The target was the bacterial small ribosomal subunit protein uS9.

Target sequence: MAVSAANDFLGTGRRKSSVARVRLRPGSGNIVVNKKSLEEYFVRQQDRSAVTAPLEQAGKQAEIDVVIRVHGGGTTGQSGACRLGIARALAKFDPELEAGLREAHLMTRDGRMKERKKPGLRGARKSTQFSKR

Starting nanobody sequence: EVQLVESGGGLVQPGGSLTLSCAASGFDMKYYAMAWYRQAPGKKRELVAGINFQGYTKYMDSVKGRFTISRDNAKNSVYLQMNSLRAEDTAVYYCATYILDGDDMVPVWGQGTLVTVSS

A model of the two together, with the target as the first chain:
């Protein structure tokens, strides 16, 4: 097991106006966001769970260290961007993980929810019907 | 000052048990993953067990079912319960973590505690 900056696995995730740049390396399961630990940066459990979800899906919670720089948007956008960035970096780390990540809807933000984030649409109210006229 | 101090090593017969302890100071361990590594004479240092901040664990294949890593965040301590010890488990055991230094994680190692498994 060798880890260096040159061997980090990279992923970028975007959600709303948030952008997360994710670096992965073999390690012991640390997660750093903007120079803070996960619990210090994302104070809501909802946001922390979004960040850990791809690692849980892959079974890599204690095997990979994650370093994230995220900017823009609010915390929900940021945690979503982190989730996508981690999933993309995991698929580079081990391509065999990609199928499971896609099945759990972790490889795209818009798997089941893409349409609700377009400008001019707000929540499920306008998206309750699938057809447009 | 960030420090990790291991204890609990010693001489034990094959099939015996030991509990290693690691006391952390200078940082709040609950935010960080913790690990045990070992290094036998003439071999490279290898990961034995890890435990992340949420309590998820991993083990090298040769120790699964025999070793258990645990953490007690209130005591800022991590433990390695070693059962069914074998001669190949003889090594210096190190507690380790990675802590924040700017945008990166840097390693912190303890001084090590010797475990000898011999008849």
């Amino acid at each position: 097991m060798a880890v260096s900056a040159a061997n980090d696995f990279l992923g970028t995730g975007r959600r709303k106006s948030s952008v997360a740049r994710v670096r992965l390396r073999p390690g012991s399961g640390n997660i750093v966001v903007n120079k803070k630990s996960l619990e210090e940066y994302f104070v809501r459990q909802q946001d922390r769970s979004a960040v850990t979800a791809p690692l849980e899906q892959a079974g890599k919670q204690a095997e990979i260290d994650v370093v994230i720089r995220v900017h823009g948007g609010g915390t929900t956008g940021q945690s979503g961007a982190c989730r996508l960035g981690i999933a993309r970096a995991l698929a580079k780390f081990d391509p065999e993980l990609e199928a499971g990540l896609r099945e759990a809807h972790l490889m795209t933000r818009d798997g089941r929810m893409k349409e609700r984030k377009k400008p001019g649409l707000r929540g499920a109210r306008k998206s309750t019907q699938f057809s447009k006229r | 000052e960030v420090q990790l101090v291991e204890s609990g090593g010693g001489l034990v017969q094959p099939g015996g048990s030991l509990t290693l302890s690691c006391a952390a100071s200078g940082f709040d361990m609950k935010y960080y993953a913790m690990a045990w590594y070992r290094q036998a004479p003439g071999k490279k240092r290898e990961l034995v067990a890890g435990i992340n901040f949420q309590g998820y664990t991993k083990y090298m294949d040769s120790v699964k079912g025999r070793f258990t890593i645990s953490r007690d965040n209130a005591k800022n301590s991590v433990y390695l319960q070693m059962n069914s010890l074998r001669a190949e488990d003889t090594a210096v055991y190190y507690c380790a973590t990675y802590i924040l230094d700017g945008d990166d994680m840097v390693p912190v190692w303890g001084q090590g505690t010797l475990v000898t498994v011999s008849s």

All structures and binding effects described here were computed, and would need confirmation by experiment.

The first candidate, A33Q+Y98N, diminished predicted binding relative to the template (the best design so far, initially the starting nanobody). Binder Ala33 in CDR1 had rested against target Ser28 and Gly29, and both it and Tyr98 in CDR3 had hydrogen-bonded through their backbones to target Asn30. The candidate could not be placed reliably on the target. Glutamine may have crowded this loop, but neither replacement was tested alone.

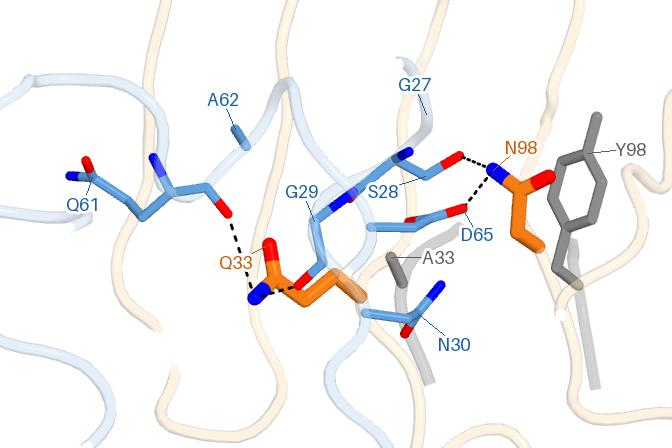
A33Q+Y98N near target Ser28, Gly29, Asn30 and Asp65, with old side chains in gray, new ones in orange and target residues in blue. Here and below, any dashes link polar atoms that lie close in one sampled model; only those that persist from model to model count as bonds in the text.

With Y98R, the binder likely ranked alongside the template, which was retained. Arg98 kept the backbone hydrogen bond to target Asn30 and formed a salt bridge with target Asp65, but lay near the like-charged target Arg25. Binder Lys58 also lost its hydrogen bonds to the target backbone at Gly27 and Ala62. These gains and losses may have cancelled.

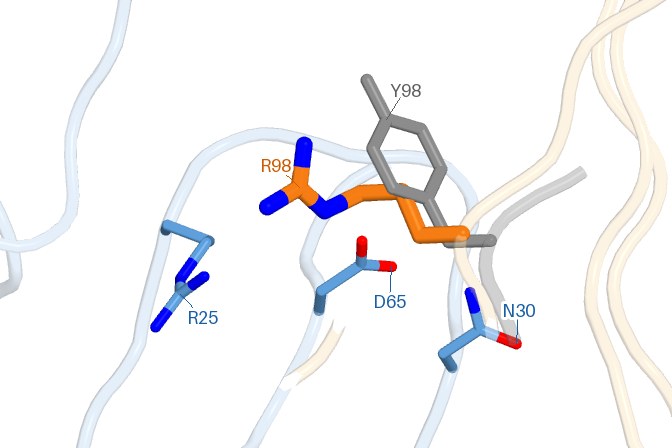
Y98R beside target Arg25, Asn30 and Asp65.

The next candidate carried Y56D, and predicted affinity worsened. Binder Tyr56 in CDR2 had lain against target Gln61, whereas the aspartate variant had no dependable binding mode. A short, charged side chain probably could not supply the ring's broad contact surface.

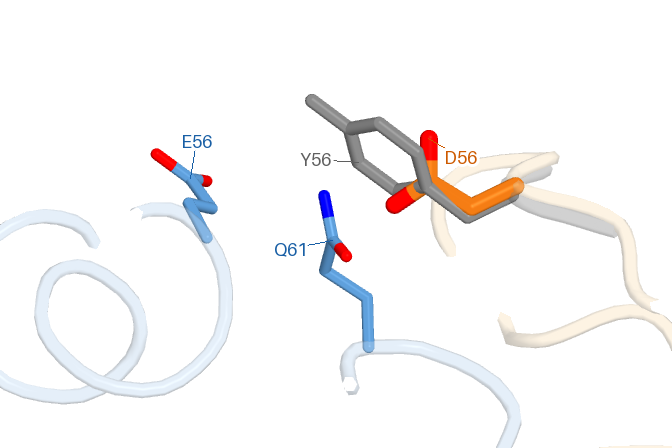
Y56D laid onto the template's pose, with target Glu56 and Gln61.

When N52Q+Q54N was examined, modelled binding was diminished. In CDR2, Asn52 had contacted target Gly29 and Gln61 and hydrogen-bonded to the latter's backbone, while binder Gln54 only grazed target Thr52 and Glu56. The new complex was uncertain. Both replacements kept an amide but altered its reach, which can disrupt hydrogen-bond geometry, although their effects could not be separated.

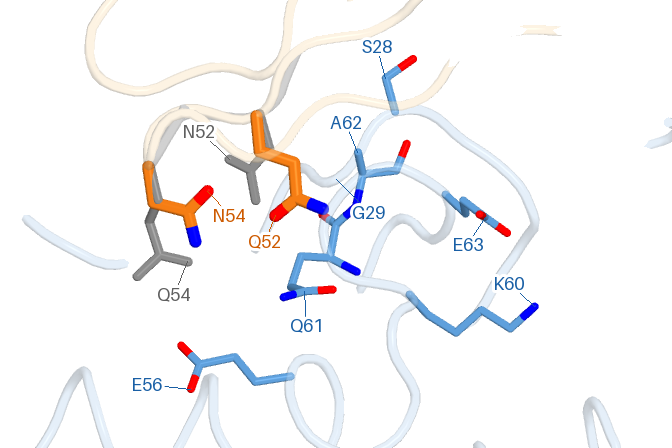
N52Q+Q54N superimposed on the template's pose, near target Gly29, Glu56 and Gln61.

With Y56N+D104I, the binder likely ranked below the template. The pair removed both the ring that met target Gln61 and the CDR3 carboxylate that formed a salt bridge with target Arg23. No trustworthy pose emerged, and either loss could have contributed.

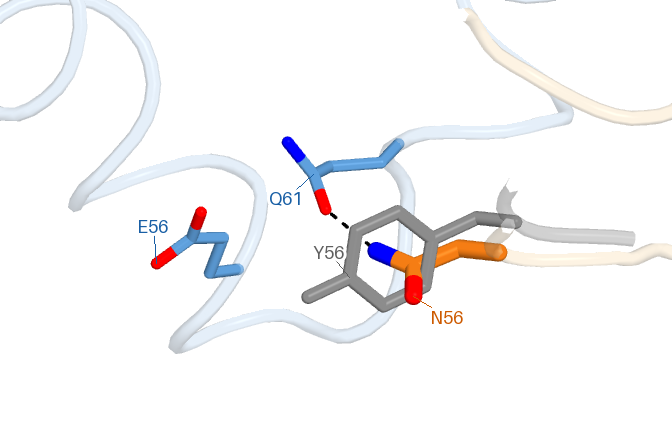
The Y56N replacement with target Glu56 and Gln61.

For A33G, predicted affinity was maintained, and the template stayed unchanged. Gly33 preserved the backbone hydrogen bond to target Asn30 but gave up the packing against target Ser28 and Gly29. Binder Lys58 exchanged its hydrogen bonds to the target backbone for a salt bridge with target Glu63. The alanine methyl group thus appeared dispensable, or its loss was compensated.

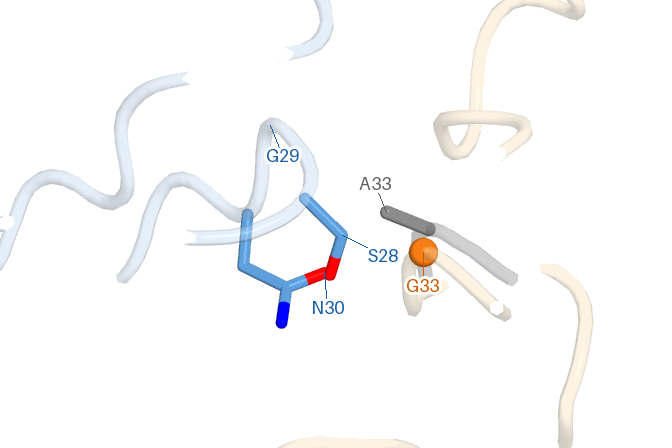
A33G next to target Ser28, Gly29 and Asn30.

N52S was examined next, and it diminished predicted binding. The model gave no reliable placement for this candidate. Serine can form hydrogen bonds, but it may have been too short to reach the backbone of target Gln61 and pack against target Gly29 as asparagine had. Together with the earlier glutamine-containing candidate, this suggested a site sensitive to side-chain length.

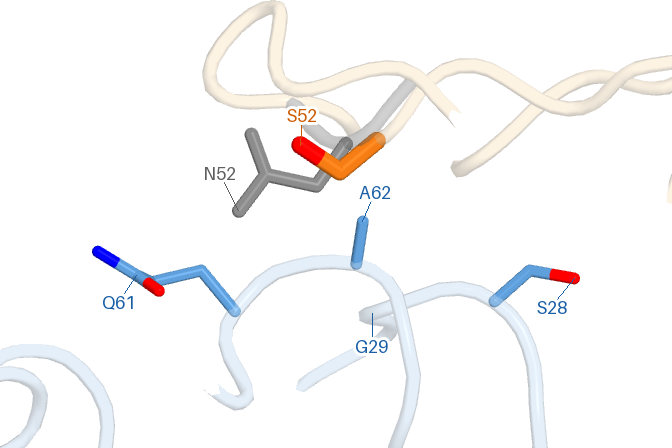
N52S with target Ser28, Gly29, Gln61 and Ala62.

With Y56N alone, the binder likely ranked below the template, and its position on the target was unresolved. This replacement was therefore unfavorable even without D104I. Because neutral asparagine and charged aspartate both fared poorly, loss of the tyrosine's packing against target Gln61 was a more plausible explanation than charge alone.

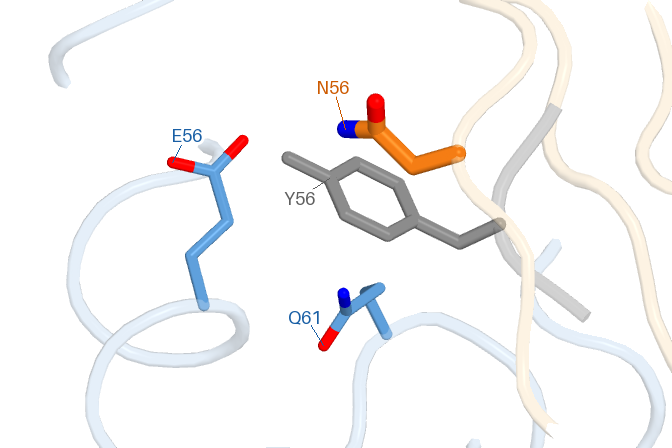
Y56N near target Glu56 and Gln61.

The following candidate combined K58R+Y98R, and predicted affinity improved, making it the new template. Arg58 in CDR2 still lay against target Ala62 and Glu63, without lysine's hydrogen bonds to the target backbone. Arg98 kept the backbone bond to target Asn30 and again paired with target Asp65 near Arg25, while binder Asp103 lost its salt bridge to target Arg69. Since Y98R alone had been neutral, the gain apparently required K58R, either by itself or in combination. The contacts did not reveal why.

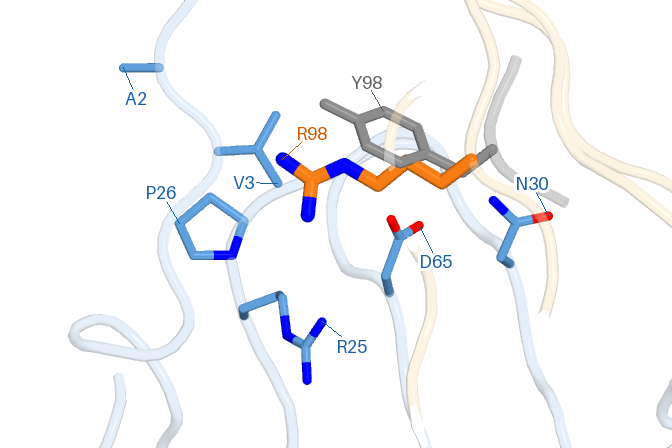
The Y98R replacement among target Arg25, Pro26, Asn30 and Asp65.

Y56L+D103W was examined on this template and greatly diminished computed binding, leaving no credible pose. Binder Tyr56 had contacted target Gln61, and Asp103 in CDR3 had made a backbone hydrogen bond to target Arg23 and a salt bridge with target Lys35. Leucine removed the aromatic ring, and tryptophan put a bulky, uncharged group beside a basic patch. Either change could have been responsible.

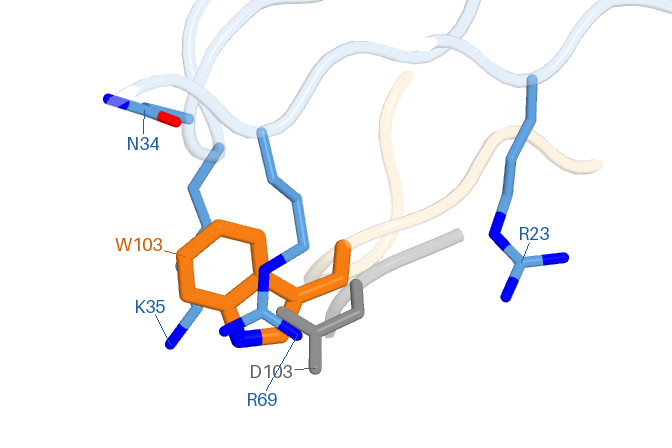
The D103W replacement with target Arg23, Asn34, Lys35 and Arg69.

With Y32H, the binder likely ranked far below the template. Tyr32 in CDR1 had made only marginal contact with target Asn30, yet the histidine variant could not be positioned with confidence. Direct contacts did not account for so large an effect. The tyrosine may instead have supported the shape of the binding loops.

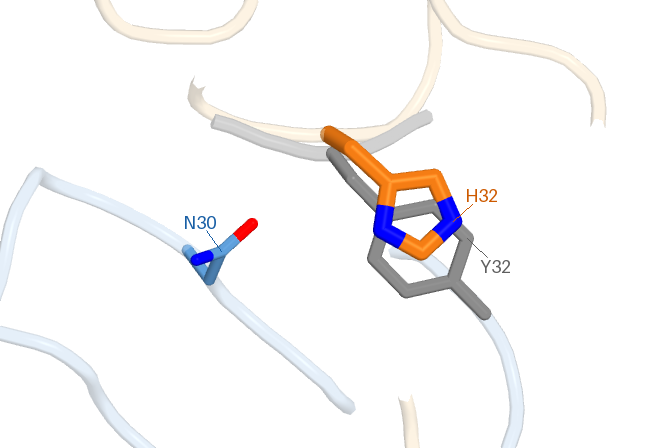
Y32H beside target Asn30.

For V106A, predicted affinity improved greatly, and the replacement was carried forward. Neither valine nor alanine at this CDR3 position made a persistent contact with the target. Elsewhere, binder Asn52 gained packing against target Gln61 relative to the template, as did binder Met105 against target Asp65. The benefit was presumably indirect, perhaps because a smaller side chain let CDR3 settle more favorably.

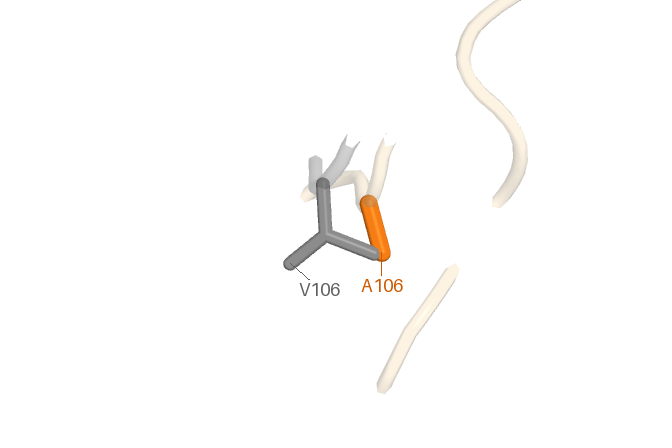
V106A, with no target residue near enough to be drawn.

M105L was then examined, and it enhanced predicted binding and entered the template. Met105 in CDR3 had touched target Asn30, Val32 and Asp65, whereas Leu105 sat against Val32, Asp65 and Val67, all on target strands. Branched, less flexible leucine may have fitted the nonpolar surface of these valines better. Binder Arg98 also no longer lay close to the positive charge of target Arg25.

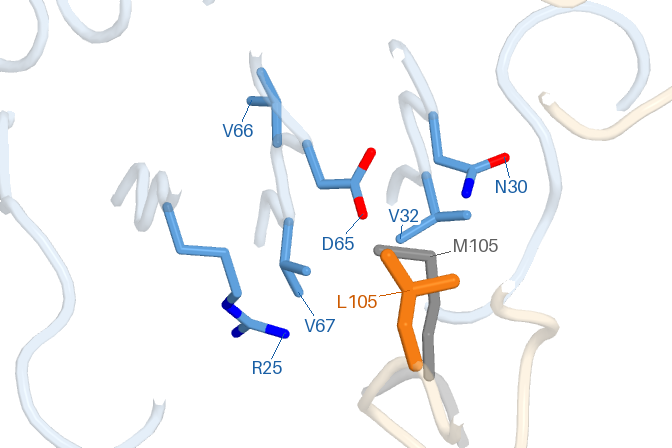
M105L with target Arg25, Asn30, Val32, Asp65 and Val67.

With L105A, the binder likely ranked far below the template, and no well-defined complex was obtained. A methyl group probably could not span target Val32, Asp65 and Val67 as leucine had. Alanine thus had opposite effects at adjacent binder positions, helping at 106, which lacked steady target contact, and hurting at 105, which packed directly into the interface.

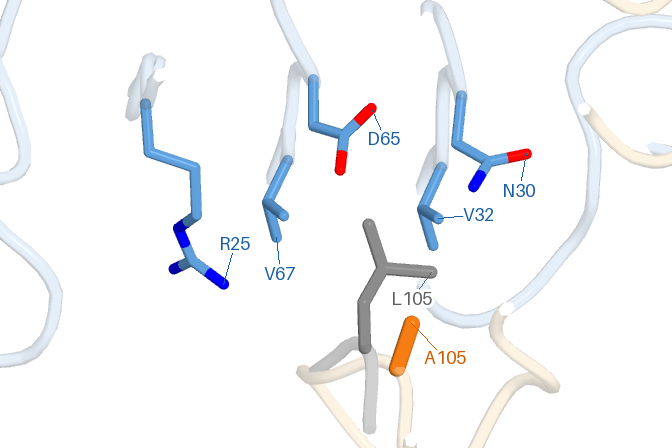
L105A near target Val32, Asp65 and Val67.

For Y31H, predicted affinity was maintained, and the template kept its tyrosine. Tyr31 in CDR1 had lain across target Ser37, Glu39 and Glu40. His31 still met target Ser37 and Glu40 and added a hydrogen bond to the serine, which may have offset the lost contact with target Glu39.

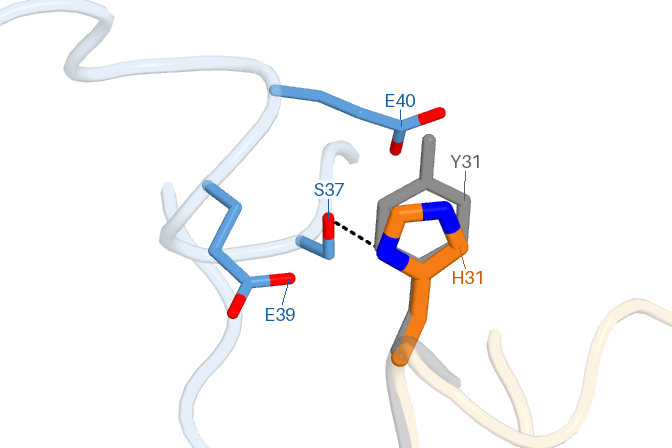
Y31H alongside target Ser37, Glu39 and Glu40.

The best design overall carried K58R+Y98R+M105L+V106A. It had a confidently modelled interface and ranked far above the starting nanobody in predicted binding.

Final sequence: EVQLVESGGGLVQPGGSLTLSCAASGFDMKYYAMAWYRQAPGKKRELVAGINFQGYTRYMDSVKGRFTISRDNAKNSVYLQMNSLRAEDTAVYYCATRILDGDDLAPVWGQGTLVTVSS

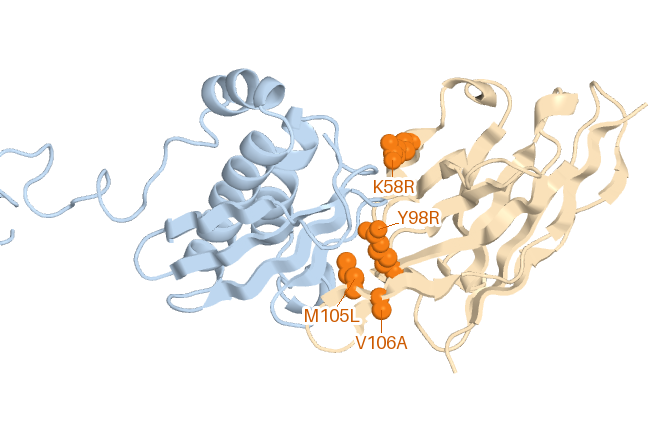
The whole final complex, with the target in pale blue, the binder in pale orange and side chains that differ from the start as orange spheres.

Taken together, the predictions favored a CDR3 that combined nonpolar packing with complementary charges. Leucine was preferred at binder position 105, against target Val32, Asp65 and Val67, with a small alanine beside it at 106. In the final model, binder Leu100 also covered target Val32, Lys35 and Lys36. Binder Asp103 and Asp104 met the basic target residues Arg23, Arg25 and Lys35, although neither aspartate was replaced alone. Binder Arg98 paired with target Asp65 and hydrogen-bonded to the backbone of target Pro26, and was favored in combination with binder Arg58.

In the other loops, the predictions favored keeping binder Asn52 and Tyr56 against target Gln61, and binder Tyr32 despite its slight contact. Binder Phe53 lay against target Ile31 and Leu38 but was not varied. Binder position 31 accepted tyrosine or histidine, and position 33 alanine or glycine. The predictions argued against short polar residues at 56, serine at 52, histidine at 32 and alanine at 105, and, less certainly, against enlarging residue 33 or removing the acidic side chains at 103 and 104.